Mutations in a minibinder against an alpha/beta hydrolase fold-3 protein

The target is an alpha/beta hydrolase fold-3 domain-containing protein from Petrosaviidae.

Target sequence: MGDSAGANIAFHVAARLGQGQLAALSQLAVRGAILVQPFFGGEARTASEKTMTQPPRSALTLPTSDCYWRLALPAGATRDHRWCNPLSRAAPRLETIPLPPLLVCISETDILRDRNLELCRAMSKAGKSVEQAMYGGVGHAFQVLHNCHLSQPRTQEMLAHIKAFVSAR

Starting binder sequence: MKLTQKLRKIEKAFDKLMPKLEKIAKKNGKYGKILLKPLKFFRNTFDFHMRVFTEIAKDIDKR

Predicted complex (target, then binder):
């Protein structure tokens, strides 16, 4: 499980485990992955990235996201690098990557909303077991900001989804 | 050892660390005070993950 950048890492760790690339963990069976508002990007902008320039009560803005990618990616890399955009032509095809069942938690007023939806659609089309949950009226990291009247009830919804997902595994 | 007990040890260690970091931040003038909001965010992020992991661990420990 991870949130934001941690969900990006959790996705790539799950992919490397499925491909047998983590020999020290070969006895580990991953039964599911939980991605809370996963932090991905791309050179092509999504509608939510274009229209949500200053989302209120959100931990992430597009300029800050772009800054994080510039610092995190190798020199000369674009946001279509496979670590940033798993759907780019530079990334391995999802069909070829063994992935466990996934739960993806998405915030309605997050700049990442449409990018997260696109990832869920692409994973489902690639034959992966994907459960998605959308939380209305809340932004990026609402579950840790505690700055909106919806933060507590939406956090309870998320915890219920996570618990149900784990119980079914 | 039960998973809930392992998580409780991690939580206790974190609870000892955070006041020390906050005290250091408060001692270092305006530069240290800039860190108080990021430290609160980090504390809240840790608490969220511990809440999730504790609920999962309770179910696993019952199996």
């Amino acid at each position: 499980m991870g949130d934001s950048a941690g969900a990006n890492i959790a996705f790539h760790v799950a992919a490397r485990l499925g491909q047998g690339q983590l020999a020290a963990l070969s006895q580990l069976a991953v039964r599911g992955a939980i991605l809370v508002q996963p932090f991905f990007g791309g050179e092509a902008r999504t509608a939510s990235e274009k229209t949500m320039t200053q989302p209120p009560r959100s931990a992430l803005t597009l300029p800050t996201s772009d800054c994080y990618w510039r610092l995190a990616l190798p020199a000369g890399a674009t946001r279509d690098h496979r670590w940033c955009n798993p759907l780019s032509r530079a990334a391995p095809r999802l069909e070829t990557i063994p992935l466990p069942p996934l739960l993806v938690c998405i915030s309605e007023t997050d700049i990442l909303r449409d990018r997260n939806l696109e990832l869920c659609r692409a994973m489902s089309k690639a034959g992966k077991s994907v459960e998605q949950a959308m939380y209305g009226g809340v932004g990026h990291a609402f579950q840790v900001l505690h700055n909106c009247h919806l933060s507590q009830p939406r956090t309870q919804e998320m915890l219920a989804h996570i618990k149900a997902f784990v119980s079914a595994r | 050892m039960k998973l809930t007990q392992k998580l409780r040890k991690i939580e206790k260690a974190f609870d000892k660390l955070m006041p020390k970091l906050e005290k250091i931040a408060k001692k270092n003038g305006k530069y240290g005070k800039i860190l108080l909001k990021p430290l609160k965010f980090f504390r809240n992020t840790f608490d969220f993950h511990m809440r999730v992991f504790t609920e999962i661990a309770k179910d696993i420990d019952k199996r």

All structures, and every gain or loss in binding, are computational predictions that no measurement has confirmed.

The first design puts leucine in place of both Phe48 and Arg51 in the binder's second helix. Phe48 rests against target Met1, Gln143, Val144, Thr155 and Met158, and Arg51 against target Leu159. The pair underperforms the starting binder in silico. No reliable complex emerges, perhaps because leucine cannot fill the space of the aromatic ring.

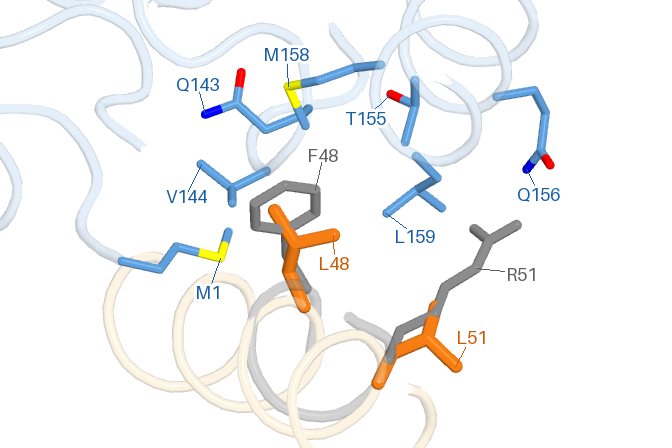
Leucines in place of Phe48 and Arg51 near target Met1, Gln143, Thr155, Met158 and Leu159, with old side chains gray, new ones orange and target residues blue. Dashes in these pictures mark polar contacts in a single prediction; the text goes by what most predictions agree on, which may be fewer bonds.

The next design has asparagine in place of Phe48 and isoleucine in place of Phe53, two rings that both touch target Met1. It is computed to be unfavorable. Its placement is uncertain, but both mutations remove nonpolar surface that probably helps cover the methionine.

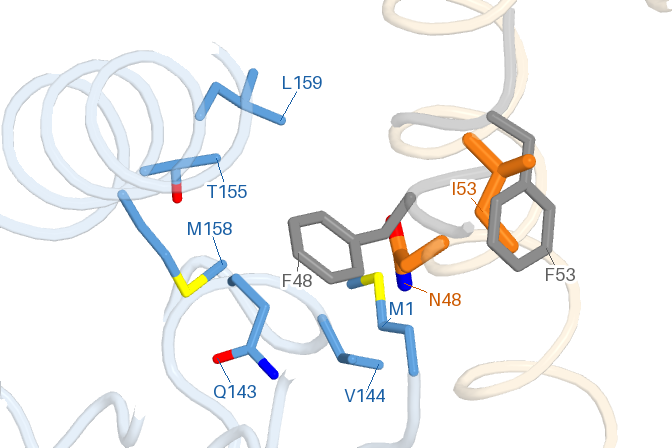
Asparagine in place of Phe48 and isoleucine in place of Phe53, near target Met1, Gln143 and Met158.

Arginine in place of Val52, which nestles among target Met1, Leu159 and Ile162, is paired with aspartate in place of Arg63, which lies near the like-charged target Arg31. This design underperforms in silico and has no dependable binding mode. Putting a long, charged side chain in a hydrophobic site may outweigh any relief of repulsion.

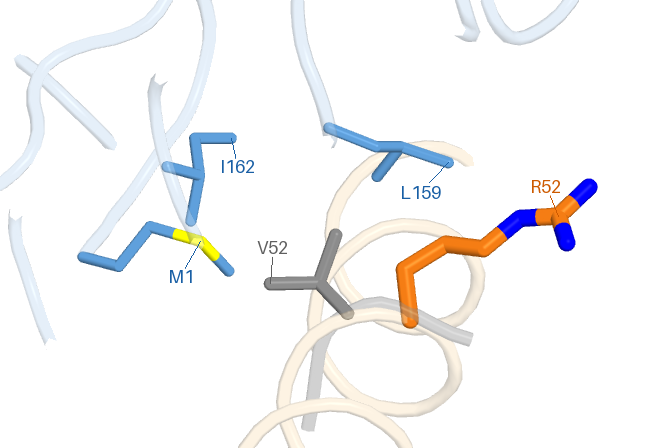
Arginine in place of Val52, beside target Met1, Leu159 and Ile162.

Another design takes tyrosine in place of Phe48, the ring against target Met158, and leucine in place of His49, which hydrogen-bonds to target Asp3. The combination is computed to be unfavorable. The complex is poorly defined, but leucine cannot make that bond, and the added hydroxyl may fit badly.

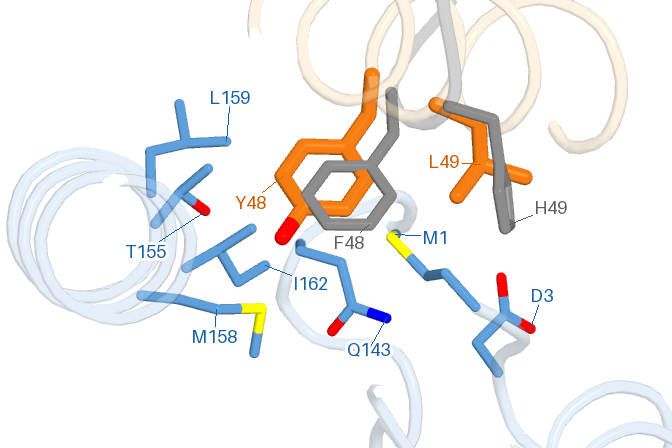
Tyrosine in place of Phe48 and leucine in place of His49, overlaid on the earlier pose near target Met1, Asp3 and Met158.

Methionine in place of Val52 changes the contact with target Met1, Leu159 and Ile162, while lysine in place of Arg63 keeps a positive charge near target Arg31. In silico, the design underperforms the starting binder. It cannot be placed reliably, and since methionine is also nonpolar, its length may be the difficulty.

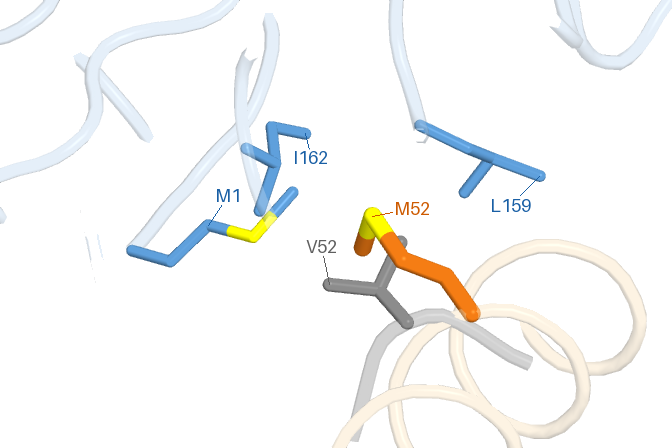
Methionine in place of Val52, beside target Met1, Leu159 and Ile162.

Arginine in place of Thr45, which only grazes target Asp3 and Val144, comes with glutamate in place of Asp61, which has no lasting target contact. The pair is computed to be favorable and becomes the running best. Arg45 lies against both target residues and forms a salt bridge with Asp3, although binder Phe48 loses touch with Val144. Glu61 stays clear of the target, so the new charge pair is the likelier source of the gain.

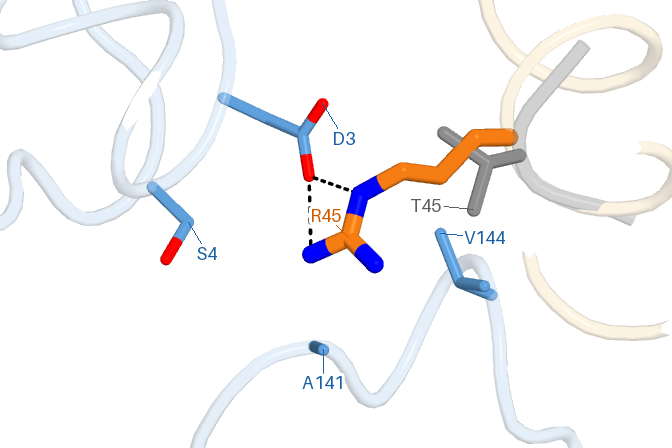
Arginine in place of Thr45, near target Asp3, Ser4, Ala141 and Val144.

On this background, tyrosine goes in place of Val52, the neighbor of target Met1, Leu159 and Ile162, and glutamine in place of Glu55, which brushes target Lys163. The design underperforms the running best by a wide margin in silico. No credible arrangement is found. The ring may be too bulky, and glutamine gives up a charge that complements the lysine.

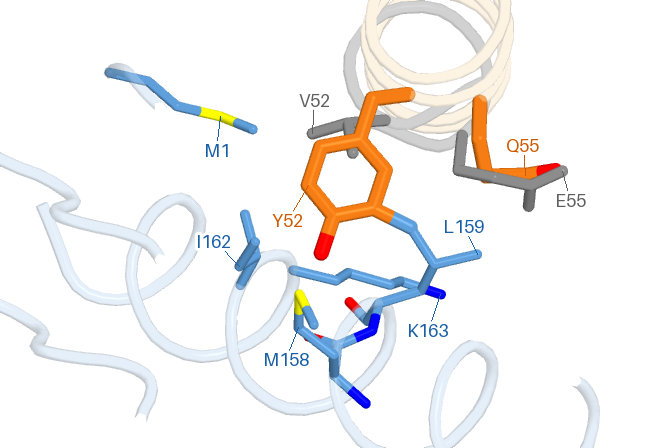
Tyrosine in place of Val52 and glutamine in place of Glu55, near target Met1, Leu159, Ile162 and Lys163.

The following design carries glutamate in place of Asn44, which hydrogen-bonds to the backbone of target Val144, and arginine in place of Phe48, which meets target Gln143, Thr155 and Met158. It is computed to be strongly unfavorable, and its docking is unresolved. Glutamate lacks asparagine's hydrogen-bond donor, and arginine brings charge to a site that probably prefers a nonpolar ring.

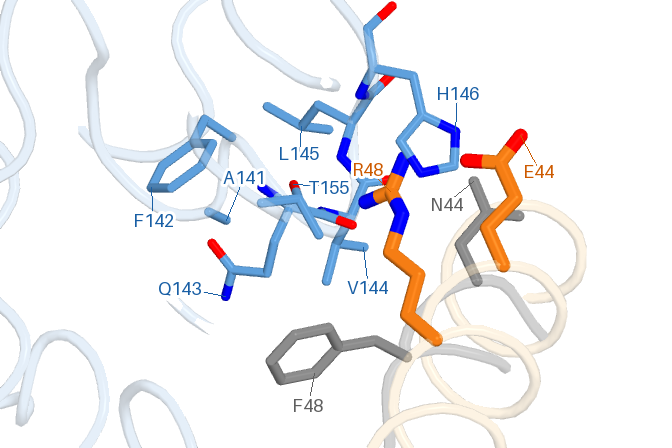
Glutamate in place of Asn44 and arginine in place of Phe48, overlaid on the earlier pose near target Gln143, Val144, His146 and Thr155.

Isoleucine in place of Phe41, which touches target Leu145, is combined with methionine in place of Arg51, which touches target Leu159. This design far outperforms the running best in silico and replaces it. Both new residues keep the same partners. Binder Asn44 gains contact with target His146 and binder Glu55 with target Leu159 and Lys163, while binder Arg45 loses its close packing with Asp3 but retains the salt bridge. Uncharged methionine may suit the leucine better and isoleucine may let the helix settle, though their effects cannot be separated.

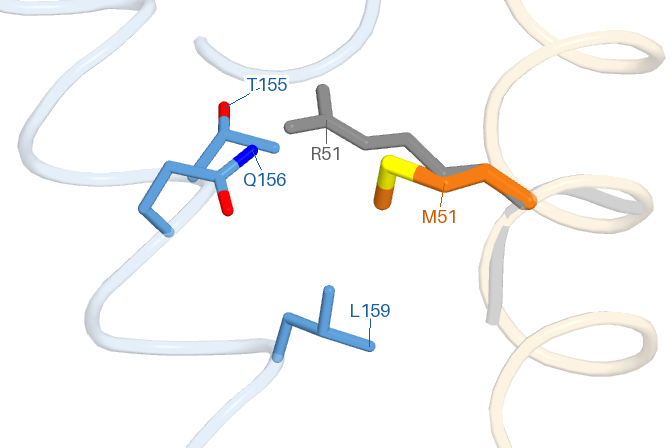
Methionine in place of Arg51, near target Thr155, Gln156 and Leu159.

Tryptophan in place of Phe48, against target Gln143, Thr155 and Met158, is then tested with arginine in place of Val52, now against target Met1 and Ile162. The computed effect is strongly unfavorable. The model offers no trustworthy complex, plausibly because two larger side chains crowd the middle of the interface.

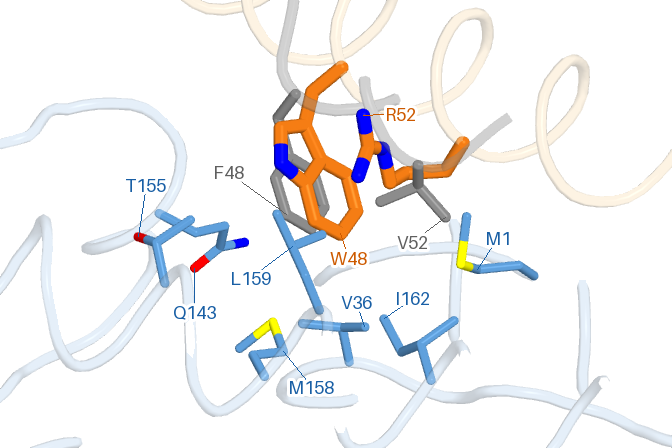
Tryptophan in place of Phe48 and arginine in place of Val52, near target Met1, Gln143, Met158 and Ile162.

Leucine in place of Ile41, beside target Leu145, accompanies phenylalanine in place of Asp59, which forms a salt bridge with target Lys163. The design underperforms in silico. Leu41 still meets Leu145 and Phe59 reaches target Val166 and Ser167, but the salt bridge disappears, as does binder Phe53's contact with target Met1. The ring's new contacts may not repay the lost charge pair.

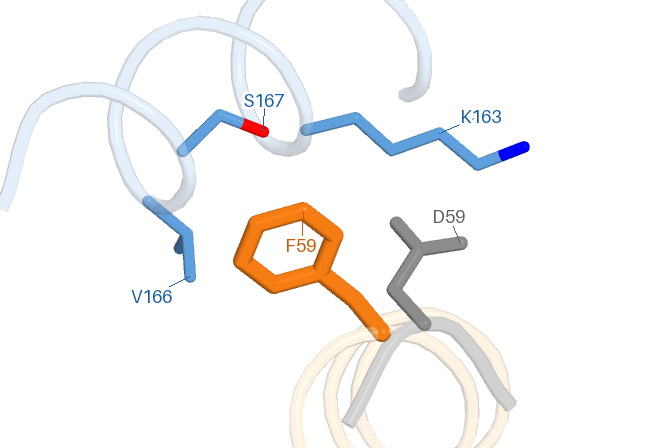
Phenylalanine in place of Asp59, near target Lys163, Val166 and Ser167.

Serine in place of Arg45, the salt-bridge partner of target Asp3, is joined by tryptophan in place of Val52, next to target Met1 and Ile162. Together they are computed to be highly unfavorable. The binder finds no well-supported position. Serine cannot supply the charge, and tryptophan probably overfills the valine's site.

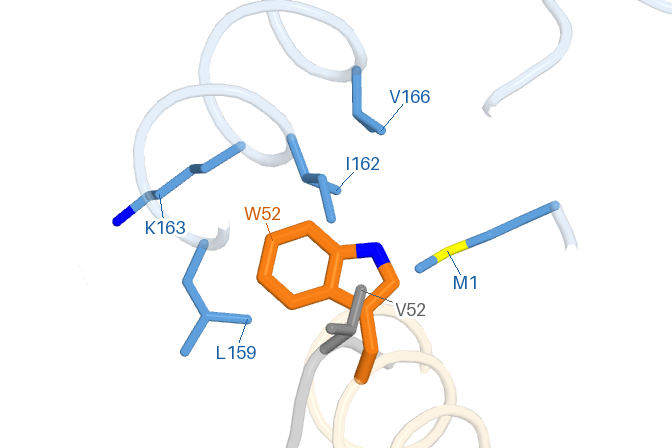
Tryptophan in place of Val52, near target Met1, Leu159 and Ile162.

A further design has glutamine in place of Phe48, which contacts target Gln143, Thr155 and Met158, and isoleucine in place of Val52, which contacts target Met1 and Ile162. It underperforms severely in silico, without a defined interface. Loss of the ring seems the greater disturbance, although even isoleucine's extra carbon may be unwelcome.

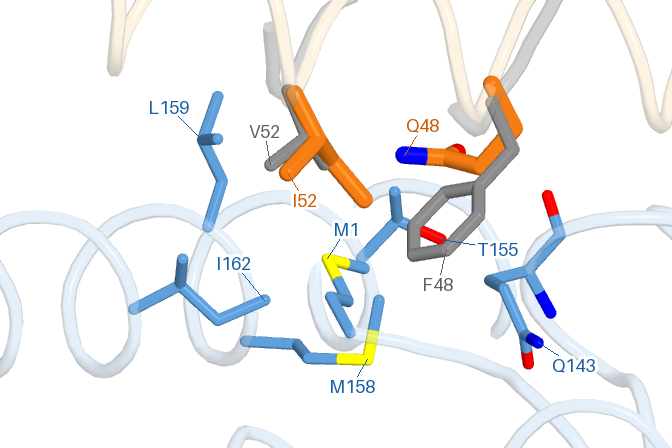
Glutamine in place of Phe48 and isoleucine in place of Val52, near target Met1, Gln143, Met158 and Ile162.

Aspartate in place of Glu55, which lies against target Leu159 and forms a salt bridge with Lys163, is paired with leucine in place of Ile56, which touches target Val166. The mutations are computed to be unfavorable. Asp55 keeps the salt bridge but no longer reaches Leu159, while Leu56 touches both Lys163 and Val166. The shorter acid may cover too little of the target helix.

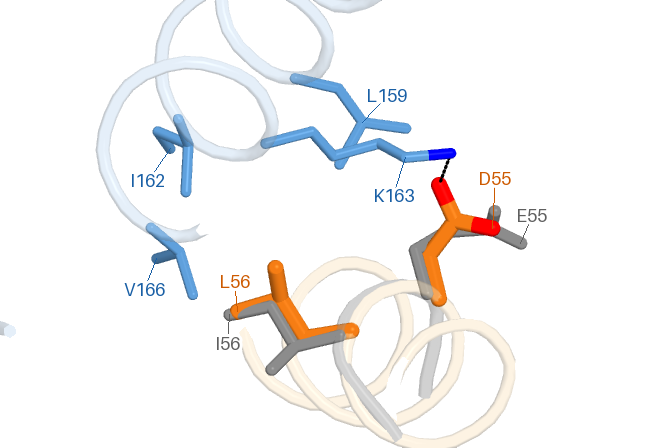
Aspartate in place of Glu55 and leucine in place of Ile56, near target Leu159, Lys163 and Val166.

Alanine in place of Pro38, which has no steady target partner, comes with tyrosine in place of His49, which touches target Met1 and Gly2 and hydrogen-bonds to Asp3. The design outperforms the running best in silico, and both mutations are carried forward. Tyr49 lies along all three residues and hydrogen-bonds to both the side chain and backbone of Asp3. Target Met1 regains contact with binder Phe48 and loses it with Phe53. The extra bond may explain the gain, but Ala38, though away from the target, could also steady the helix by removing a proline.

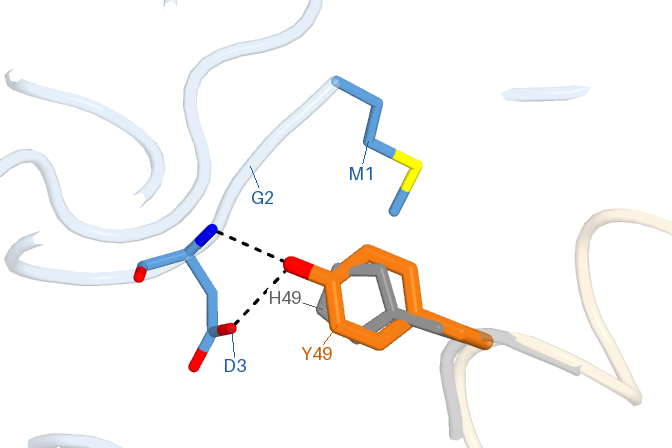
Tyrosine in place of His49, beside target Met1, Gly2 and Asp3.

Aspartate in place of Glu55, the partner of target Leu159 and Lys163, is tried again, now with valine in place of Ile56, beside target Val166. In silico, this pair underperforms the running best. Val56 still meets Val166, but Asp55 makes no persistent target contact, again suggesting that glutamate's reach matters.

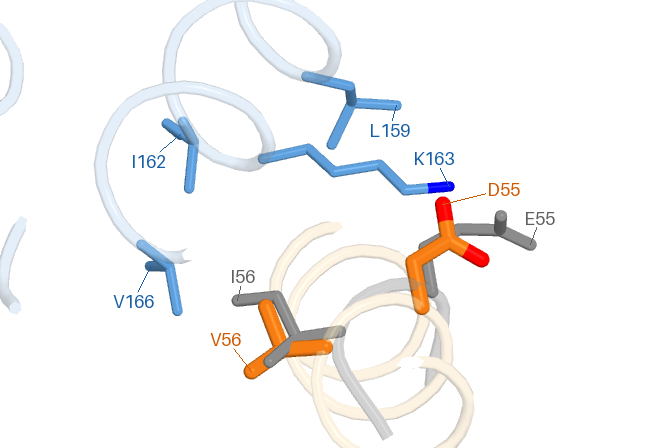
Aspartate in place of Glu55 and valine in place of Ile56, near target Leu159, Lys163 and Val166.

Arginine in place of Ile34, which has no regular target contact, is combined with leucine in place of Ile56, against target Val166. The result is computed to be about neutral, so the running best stands. Arg34 remains off the interface. Leu56 adds contacts with target Ile162 and Lys163, while binder Glu55 loses its packing with Lys163. Leucine thus appears tolerated, which points to Asp55 as the likelier liability in their earlier pairing.

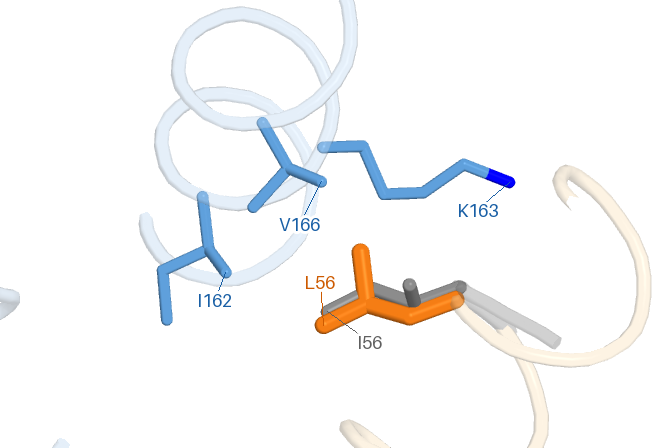
Leucine in place of Ile56, near target Ile162, Lys163 and Val166.

Asparagine in place of Arg45 and tyrosine in place of Glu55 change the residues that form salt bridges with target Asp3 and Lys163, respectively. The design is computed to be strongly unfavorable. Asn45 touches only target Val144. Tyr55 contacts target Lys163 and Val166 and hydrogen-bonds to Ser167 and the Lys163 backbone. Both salt bridges vanish, along with the one from binder Asp59 to Lys163, and binder Arg63 approaches the like-charged target Arg31. The new hydrogen bonds apparently cannot offset these electrostatic costs.

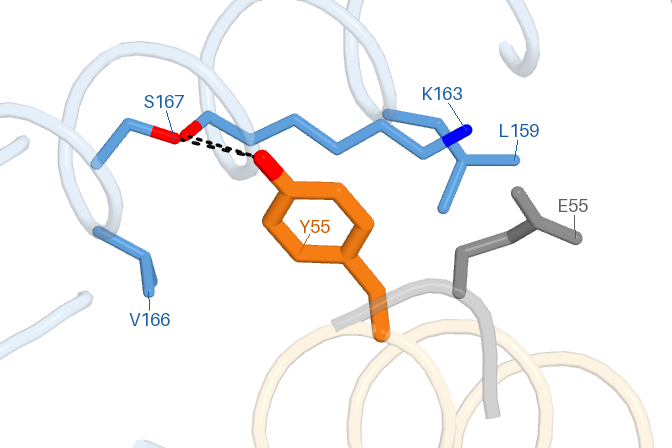
Tyrosine in place of Glu55, near target Leu159, Lys163, Val166 and Ser167.

The best design overall carries Ala38, Ile41, Arg45, Tyr49, Met51 and Glu61. It far outperforms the starting binder in silico, and its interface is modelled with confidence.

Final binder sequence: MKLTQKLRKIEKAFDKLMPKLEKIAKKNGKYGKILLKALKIFRNRFDFYMMVFTEIAKDIEKR

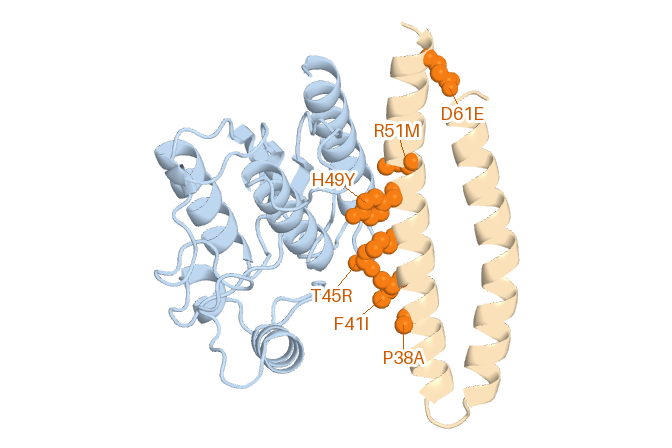
The final complex, with the target pale blue, the binder pale orange and side chains that differ from the start as orange spheres.

The predictions favor a binder helix with a closely fitted nonpolar center. Phe48 covers target Met1, Gln143, Thr155 and Met158, and the small Val52 sits between target Met1 and Ile162. Every design that changes either one underperforms, although each also carries a second mutation. Around this center, the predictions favor aliphatic side chains: Ile41 against target Leu145, Met51 against target Leu159, and isoleucine or leucine at position 56 against target Val166.

On either side, the favored contacts are polar. Binder Asn44 hydrogen-bonds to the target's Val144 backbone, target Asp3 takes a positive charge from Arg45 and hydrogen bonds from Tyr49, and target Lys163 pairs with the acids Glu55 and Asp59. The predictions argue against replacing Phe48, enlarging Val52, shortening Glu55 or trading these salt bridges for uncharged contacts.